The starting design is an antibody Fv bound, in the model, to a DUF2442 domain-containing protein from Chloroflexota. It sits on the target through its VH loops.

Target sequence: MSTSSDNGQVTPQATGVRIAGNLLRIGLNDGRELKVWIDQAPWLKWLSGATPDQQERWSIEPQGFAVYWEDLDDGVEISHLLEMASANNATIELSLPPPGGGAEYERHVSS

Starting design: VH: QVQLVQSGAEVRKPGASVKVSCKASGDFYSNSAISWVRQAPGQGLEWMGGIYLVYGKANYAQAFQGRVTITANESTSTAYMELSSLRSEDTAIYYCARKQGEKSGFGYWGAGTLVTVSS VL: DIQMTQSPSTLSASIGDRVTITCRASEGISNLLAWYQQKPGKAPKLLIYKASTLQSGAPSRFSGSGSGTDFTLTISSLQPDDFATYYCQQYNSLPWTFGGGTKLEIK

Modelled complex:
């Protein structure tokens, strides 16, 4: 995860990250959310095997195209996760928030 | 321990194609991008392209766009580089390499595959 | 593409000398710069990454400095094992690019 995945900068940007148990959630600036089951993805063993403190020390890279874990020197690129979700990868789900729960908020406020 | 094992040396005539493999093994943290770097005799290192094994996305240096195809088989942890329309100046050692972390350099290298293109 | 200009192309030095090799990027690459050592018939070996972080197992006489566009590799006291070719490489932006190399020869 060394560069932006799109030189035209049309890729949605990460605005927030949460890890709870085995679920990584990444909020996007277009109101969608990526859900990643990190214990079901062998390629995320570096994250699922880390301590909770290490998992909590994430940062969103410039322009929001990636999430990086400094202690682990590894991360995930938003464009790659979107491509995997489009290919129906079972460990990744892309969804909108439930109606009425925050749709107005996410469409008009940068989170 | 991560190891990158490459296929054996190849000899080809001009105009042919060659396909080199690179199998990753070892229990290492998951970023499985494999790059291909070539070195002609007496020359420097030239990055050709790479592929993330999990994502299946390949990226290419412009100099090789249209002649190189990089593919992967995630289930065997193997990357492949195919170079077409071979010329004598494609005679080189072709290395596969992998970064040791996202913001670290290429810490893992294969032993190289010599490809000789001769008439 | 980011061009990496490495100098000198050849350097002659004696055991015990302090050696400096330079690398310049055509655009800013932050600190995402690596140095490699290569001996004949062998794959390159990572020495330095993030411009100045010494690779595990590399001798402490190797050091790197710089950020942005101008970078240096220094060997504080040259040893016989250090005669090799050295390459810089940026990994800030695809495509990854290498410098042209510096062949370090015994004087």
């Amino acid at each position: 995860m060394s560069t932006s995945s799109d030189n035209g900068q049309v890729t949605p940007q990460a605005t927030g990250v949460r890890i709870a148990g085995n679920l990584l959630r990444i909020g996007l600036n277009d109101g969608r959310e990526l859900k990643v089951w990190i214990d079901q993805a062998p390629w995320l063993k570096w994250l699922s095997g880390a301590t909770p403190d290490q998992q909590e020390r994430w940062s969103i890279e410039p322009q929001g195209f990636a999430v990086y874990w400094e202690d682990l020197d590894d991360g995930v690129e938003i464009s790659h996760l979107l491509e995997m979700a489009s290919a129906n990868n079972a460990t990744i789900e892309l969804s909108l928030p439930p109606p009425g729960g925050g749709a107005e908020y996410e469409r008009h406020v940068s989170s | 321990q991560v190891q990158l094992v490459q296929s054996g040396a190849e000899v080809r005539k001009p105009g042919a194609s060659v396909k080199v493999s690179c199998k990753a093994s070892g229990d290492f943290y998951s970023n499985s991008a494999i790059s291909w770097v070539r070195q002609a005799p007496g020359q420097g290192l030239e990055w050709m392209g790479g592929i993330y094994l999990v994502y299946g996305k390949a990226n290419y240096a412009q100099a090789f766009q249209g002649r190189v195809t990089i593919t992967a088989n995630e289930s065997t942890s193997t990357a492949y580089m195919e170079l077409s329309s071979l010329r004598s100046e494609d005679t080189a050692i072709y290395y596969c390499a992998r970064k040791q972390g996202e913001k670290s350099g290429f810490g893992y290298w294969g032993a190289g595959t010599l490809v000789t293109v001769s008439s | 593409d980011i061009q990496m200009t490495q100098s000198p192309s050849t350097l002659s030095a004696s055991i015990g000398d302090r050696v400096t090799i330079t690398c310049r990027a055509s655009e800013g690459i932050s600190n995402l710069l690596a140095w490699y050592q290569q001996k004949p018939g062998k794959a390159p070996k990572l020495l330095i990454y993030k411009a100045s972080t010494l690779q595990s197992g590399a001798p402490s006489r190797f050091s790197g400095s710089g950020s942005g566009t101008d970078f240096t590799l220094t060997i504080s006291s040259l040893q016989p094992d250090d005669f090799a070719t050295y390459y810089c490489q940026q990994y800030n932006s695809l495509p990854w690019t290498f410098g042209g190399g510096t062949k370090l020869e015994i004087k």

Numbering is sequential along each chain; binder residues are marked VH or VL, and unmarked residues are the target's. In CDR-H1, VH S30 hydrogen-bonds to the backbone of W43. In CDR-H2, VH Y52, VH V54 and VH Y55 cover a patch formed by W43, H80 and M84. In CDR-H3, VH E102 and VH K103 rest on Y68 and join VH S104 in hydrogen bonding to D73; the glutamate lies near D74 and E77, and the lysine pairs with E61. All structures and outcomes here are computed, not measured.

What happens with VH Y29->F and VH N31->D in CDR-H1?

Prediction: The modelled interaction gets much weaker. Both original residues graze W46, and the asparagine also brushes D74. The variant has no reliable pose. A new carboxylate may repel D74, but the substitutions are not tested separately.

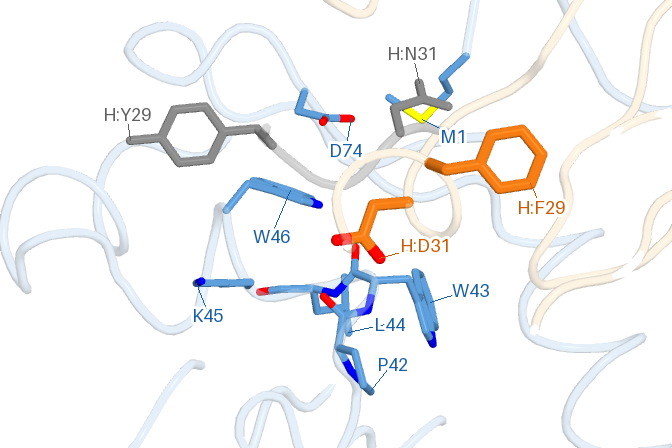
VH Y29->F and VH N31->D overlaid on the baseline pose near W46 and D74, with old side chains gray, new ones orange and target residues blue. Dashes in these pictures mark polar contacts in a single prediction; some don't hold up in repeat predictions, and the text doesn't count them.

How does the same loop respond to VH D27->R with VH N31->K?

Prediction: The pair is predicted to be severely damaging. VH D27 has no steady partner, VH N31 lightly touches W46 and D74, and the variant cannot be placed with confidence. Both charges at VH 31 accompany a loss, hinting that a small neutral residue fits best.

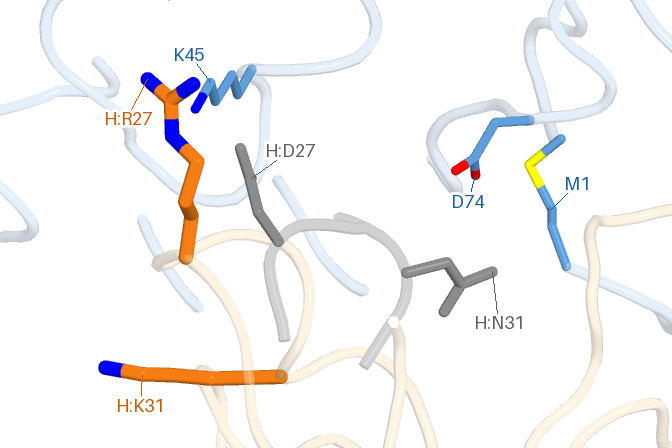
VH D27->R and VH N31->K overlaid on the baseline pose, with K45 and D74.

What does VL Y91->K do in CDR-L3?

Prediction: Predicted binding is reduced. The tyrosine makes no lasting target contact, yet the pose becomes uncertain with lysine. Contacts do not explain this; the ring may support neighbouring loops.

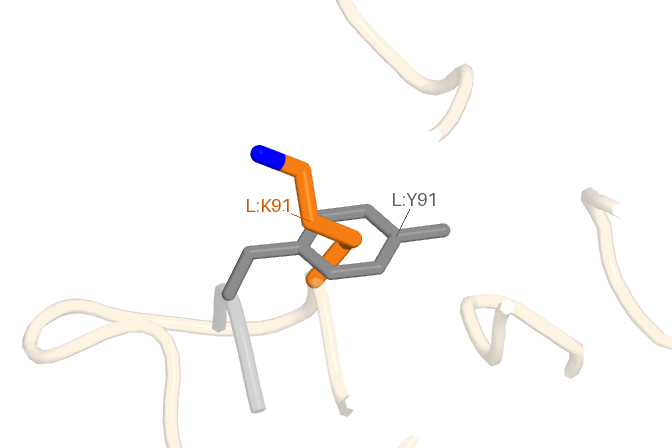
VL Y91->K, with no target residue close enough to draw.

And VL S93->D, in that same loop?

Prediction: Predicted binding is essentially unchanged. Neither serine nor aspartate engages the target steadily, and the starting design remains the baseline.

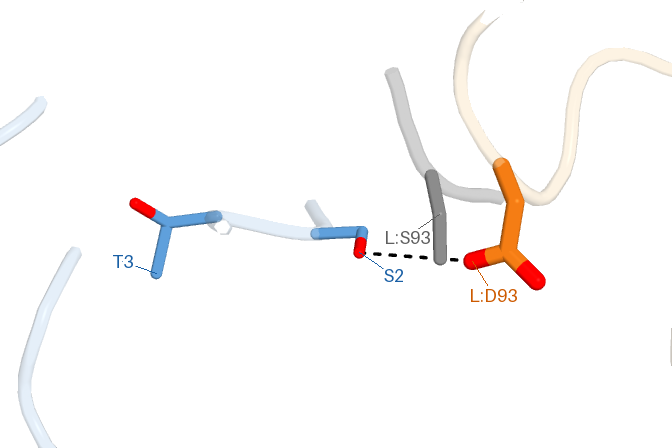
VL S93->D with S2 and T3.

What follows from VH V54->Y in CDR-H2?

Prediction: The modelled interface improves, and this variant becomes the baseline. Tyrosine keeps valine's packing against W43 and M84 and also reaches H80, touching it and forming a hydrogen bond. The larger ring probably covers this patch more fully. Elsewhere, VH Y29 meets K45, and VH Y55 gains packing and a hydrogen bond with E83.

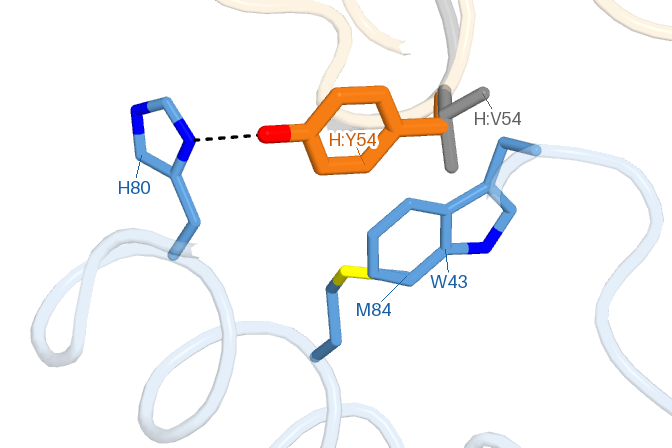
VH V54->Y with W43, H80 and M84.

How does CDR-H3 take VH G101->N together with VH S104->K?

Prediction: The modelled interface deteriorates sharply. In the baseline, glycine skims D73 and serine hydrogen-bonds to it; the variant finds no dependable pose. Lysine would complement the aspartate's charge, so added bulk at either position is a plausible cause.

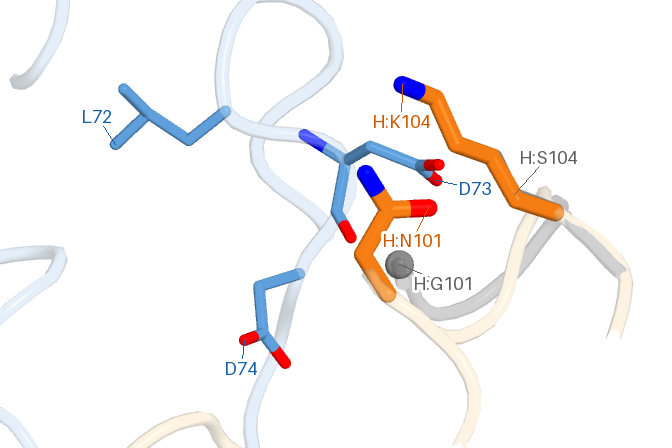
VH G101->N and VH S104->K overlaid on the baseline pose near L72, D73 and D74.

What is the effect of VH S30->D in CDR-H1?

Prediction: The modelled interaction gets weaker. In the current baseline, serine only brushes W43, W46 and D74. Aspartate puts a negative charge beside D74, suggesting repulsion. VH Y54 also loses its hold on H80 and M84, although VH Y55 picks up M84.

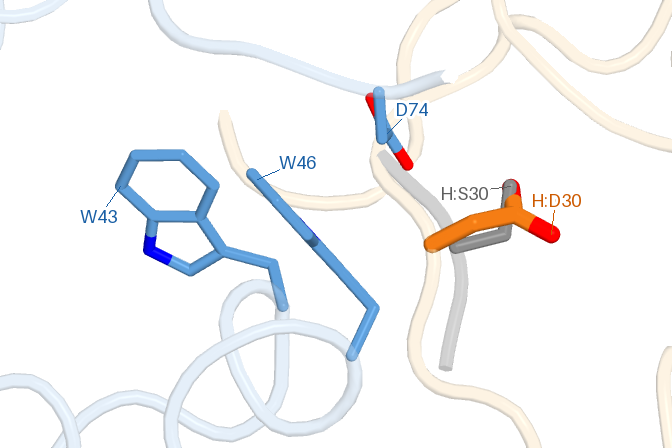
VH S30->D with W43, W46 and D74.

How does VL K50->I in CDR-L2 fare?

Prediction: Predicted binding is greatly reduced. Lysine makes just a glancing contact with Y68, and isoleucine leaves the pose unresolved. So light a contact does not explain so large a loss.

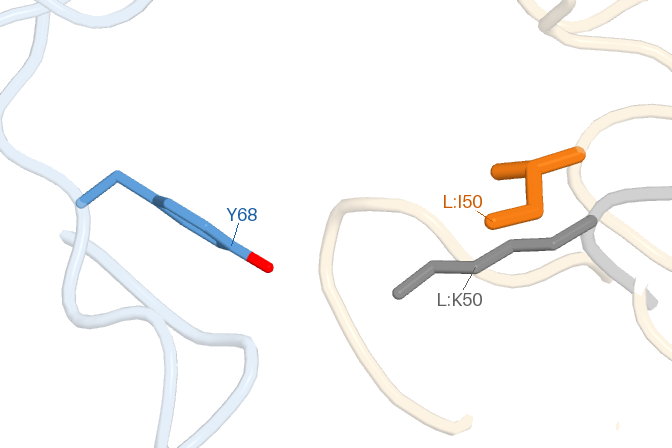
VL K50->I with Y68.

What comes of adding a hydroxyl in CDR-H1 through VH F28->Y?

Prediction: The substitution is predicted to be tolerated, with no clear gain, and is not kept. Phenylalanine has no steady contact, and tyrosine merely skims P42, K45 and W46.

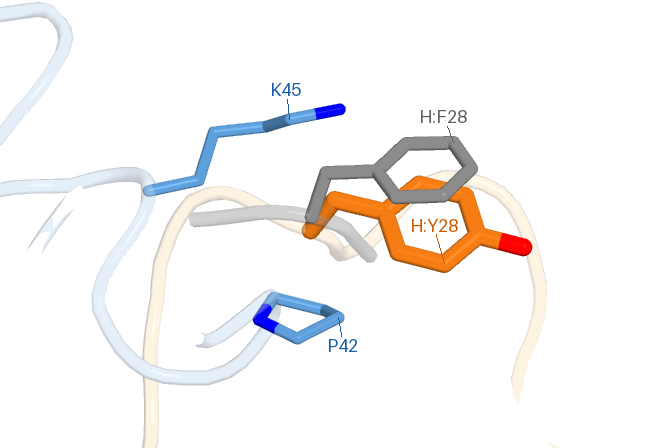
VH F28->Y with P42 and K45.

What if CDR-H2 carries VH Y52->L and VH K57->R?

Prediction: The modelled interaction becomes far weaker. In the baseline, the tyrosine lies against H80 and the lysine forms a salt bridge with E83. No trustworthy pose emerges for the variant. Arginine keeps the charge, which makes the lost ring a suspect, but either substitution could be responsible.

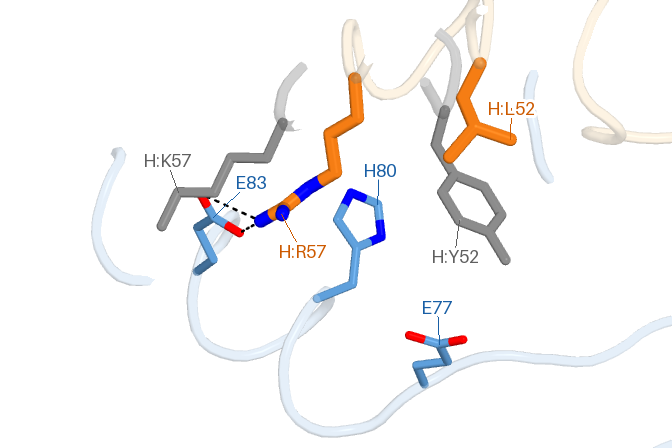
VH Y52->L and VH K57->R with E77, H80 and E83.

Where does VH E102->F in CDR-H3 lead?

Prediction: Predicted binding is improved, giving a new baseline. Glutamate holds its charge close to D74. Phenylalanine retains the Y68 contact and the backbone hydrogen bonds with D73, and also lies against A66, D74, G75 and E77. Relief of repulsion and broader packing probably both help, although VH Y54 loses its packing with H80.

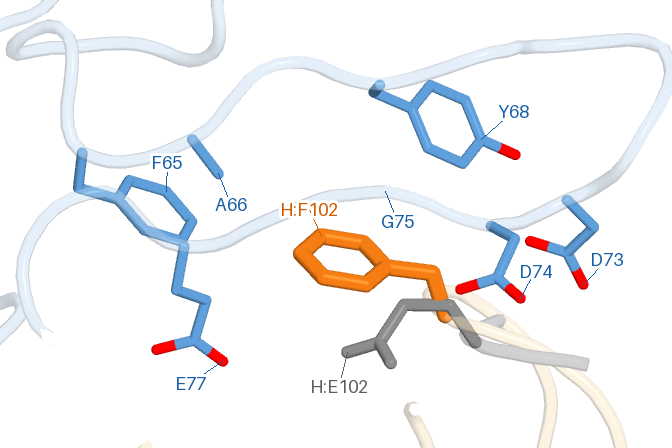
VH E102->F with A66, Y68, D73, D74 and E77.

What about VH S104->Y, further along that loop?

Prediction: This is predicted to be highly damaging. Like serine, tyrosine hydrogen-bonds to D73, and it adds packing there. However, the pose shifts: VH F102 and VH K103 lose backbone hydrogen bonds with D73, and VH Y29 leaves W46. The ring seems too large to let the loop sit as before.

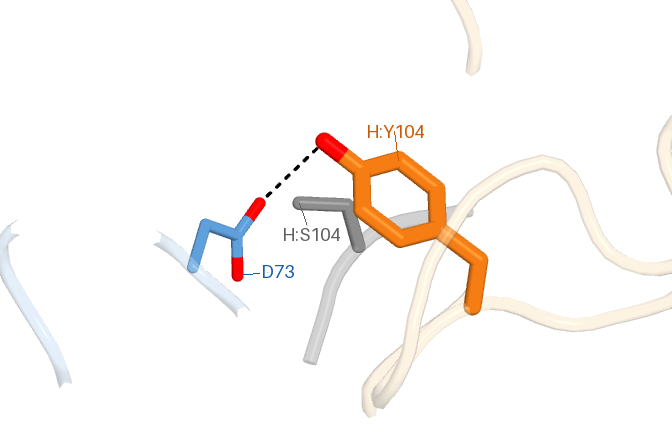
VH S104->Y with D73.

How do VH F28->L in CDR-H1 and VH Y55->I in CDR-H2 perform together?

Prediction: The modelled interaction gets stronger, and both are carried forward. Neither residue at VH 28 has a steady contact. At VH 55, isoleucine gives up tyrosine's contacts with E83, keeps H80 and adds M84, a natural partner for a nonpolar side chain. VH N31 also settles against D74. The contacts point toward VH 55, but its share is not isolated.

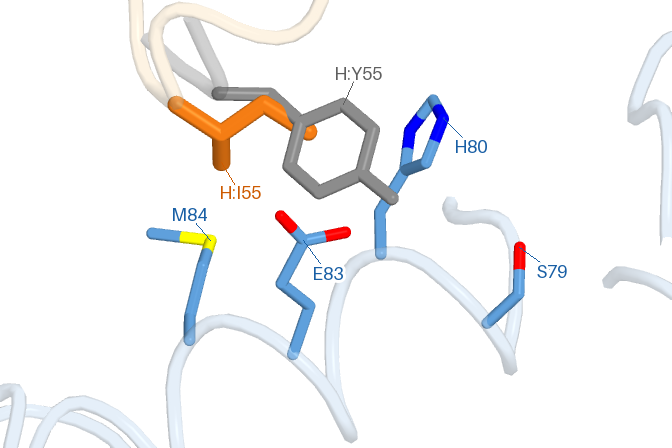
VH Y55->I with H80, E83 and M84.

What does exchanging rings with VH Y54->H do in CDR-H2?

Prediction: Predicted binding stays about level, so tyrosine remains. Histidine preserves packing with W43 and M84 but lacks the hydrogen bond to H80, suggesting that a ring matters more than that bond. CDR-H1 loses contacts with K45 and D74, while VL L32 gains one with M1.

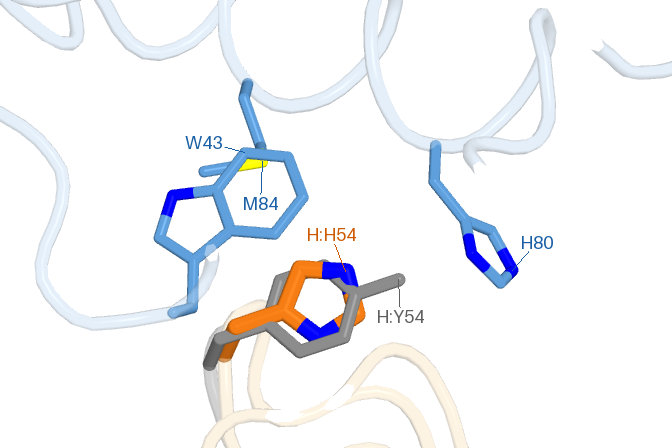
VH Y54->H with W43, H80 and M84.

What results from VH F102->R in CDR-H3 combined with VL W96->F in CDR-L3?

Prediction: The combination is predicted to be advantageous and becomes the baseline. Arginine gives up some of phenylalanine's packing but keeps Y68, D74 and backbone bonding with D73, and forms salt bridges with E61 and E77. VH Y54 regains packing with H80 and VH I55 meets E83, while VH N31 loses a hydrogen bond to D74. Neither residue at VL 96 engages the target steadily, so charge pairing is the likelier explanation, though an indirect VL effect is possible.

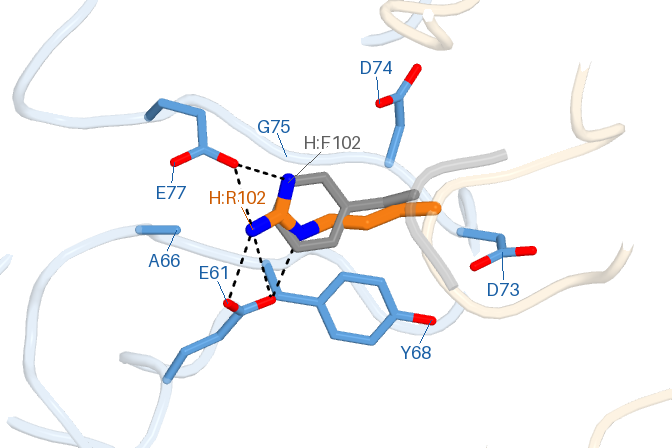
VH F102->R with E61, Y68, D73, D74 and E77.

How does VH K103->H in CDR-H3 compare?

Prediction: The modelled interface is about as good as before, and lysine stays. Histidine replaces the salt bridge to E61 with a hydrogen bond, while preserving the Y68 packing and the backbone bond to D73. A full positive charge appears dispensable here.

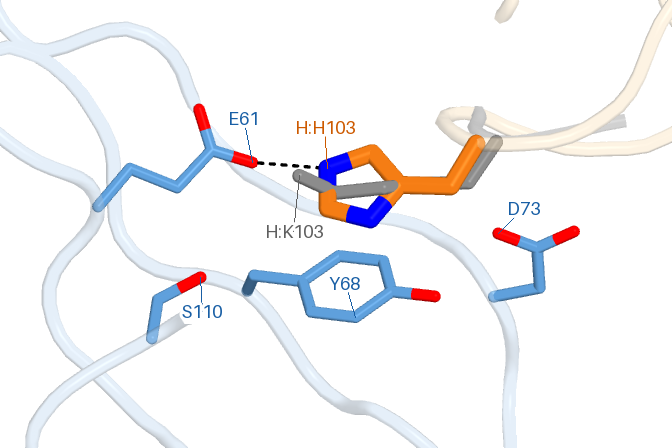
VH K103->H with E61, Y68 and D73.

The best design carries VH F28->L, VH V54->Y, VH Y55->I, VH E102->R and VL W96->F. Its predicted binding is much improved over the start, and its interface is modelled with confidence.

Final design: VH: QVQLVQSGAEVRKPGASVKVSCKASGDLYSNSAISWVRQAPGQGLEWMGGIYLYIGKANYAQAFQGRVTITANESTSTAYMELSSLRSEDTAIYYCARKQGRKSGFGYWGAGTLVTVSS VL: DIQMTQSPSTLSASIGDRVTITCRASEGISNLLAWYQQKPGKAPKLLIYKASTLQSGAPSRFSGSGSGTDFTLTISSLQPDDFATYYCQQYNSLPFTFGGGTKLEIK

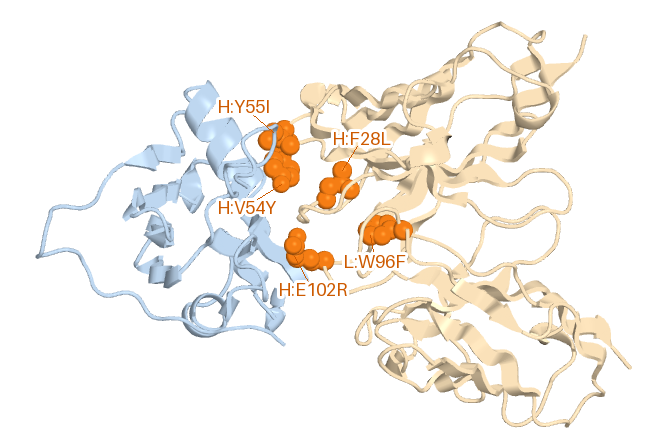
The final complex, with the target pale blue, the binder pale orange and side chains that differ from the start as orange spheres.

The predictions favor a binder whose CDR-H3 backbone hydrogen-bonds to D73. At VH 102, phenylalanine does better than glutamate, and the best design has arginine reaching E61 and E77. VH 103 can be lysine or histidine, while VH 104 appears to need a small side chain such as serine. Against W43, H80 and M84, the models favor a ring at VH 54, supported by tyrosine at VH 52, nonpolar isoleucine at VH 55 and lysine at VH 57 pairing with E83. Small neutral polar residues at VH 30 and VH 31 suit the surface around W46 and D74. The predictions argue against acidic residues near D74, extra bulk beside D73, and assuming that VL K50 or VL Y91 is free to change because it makes little contact.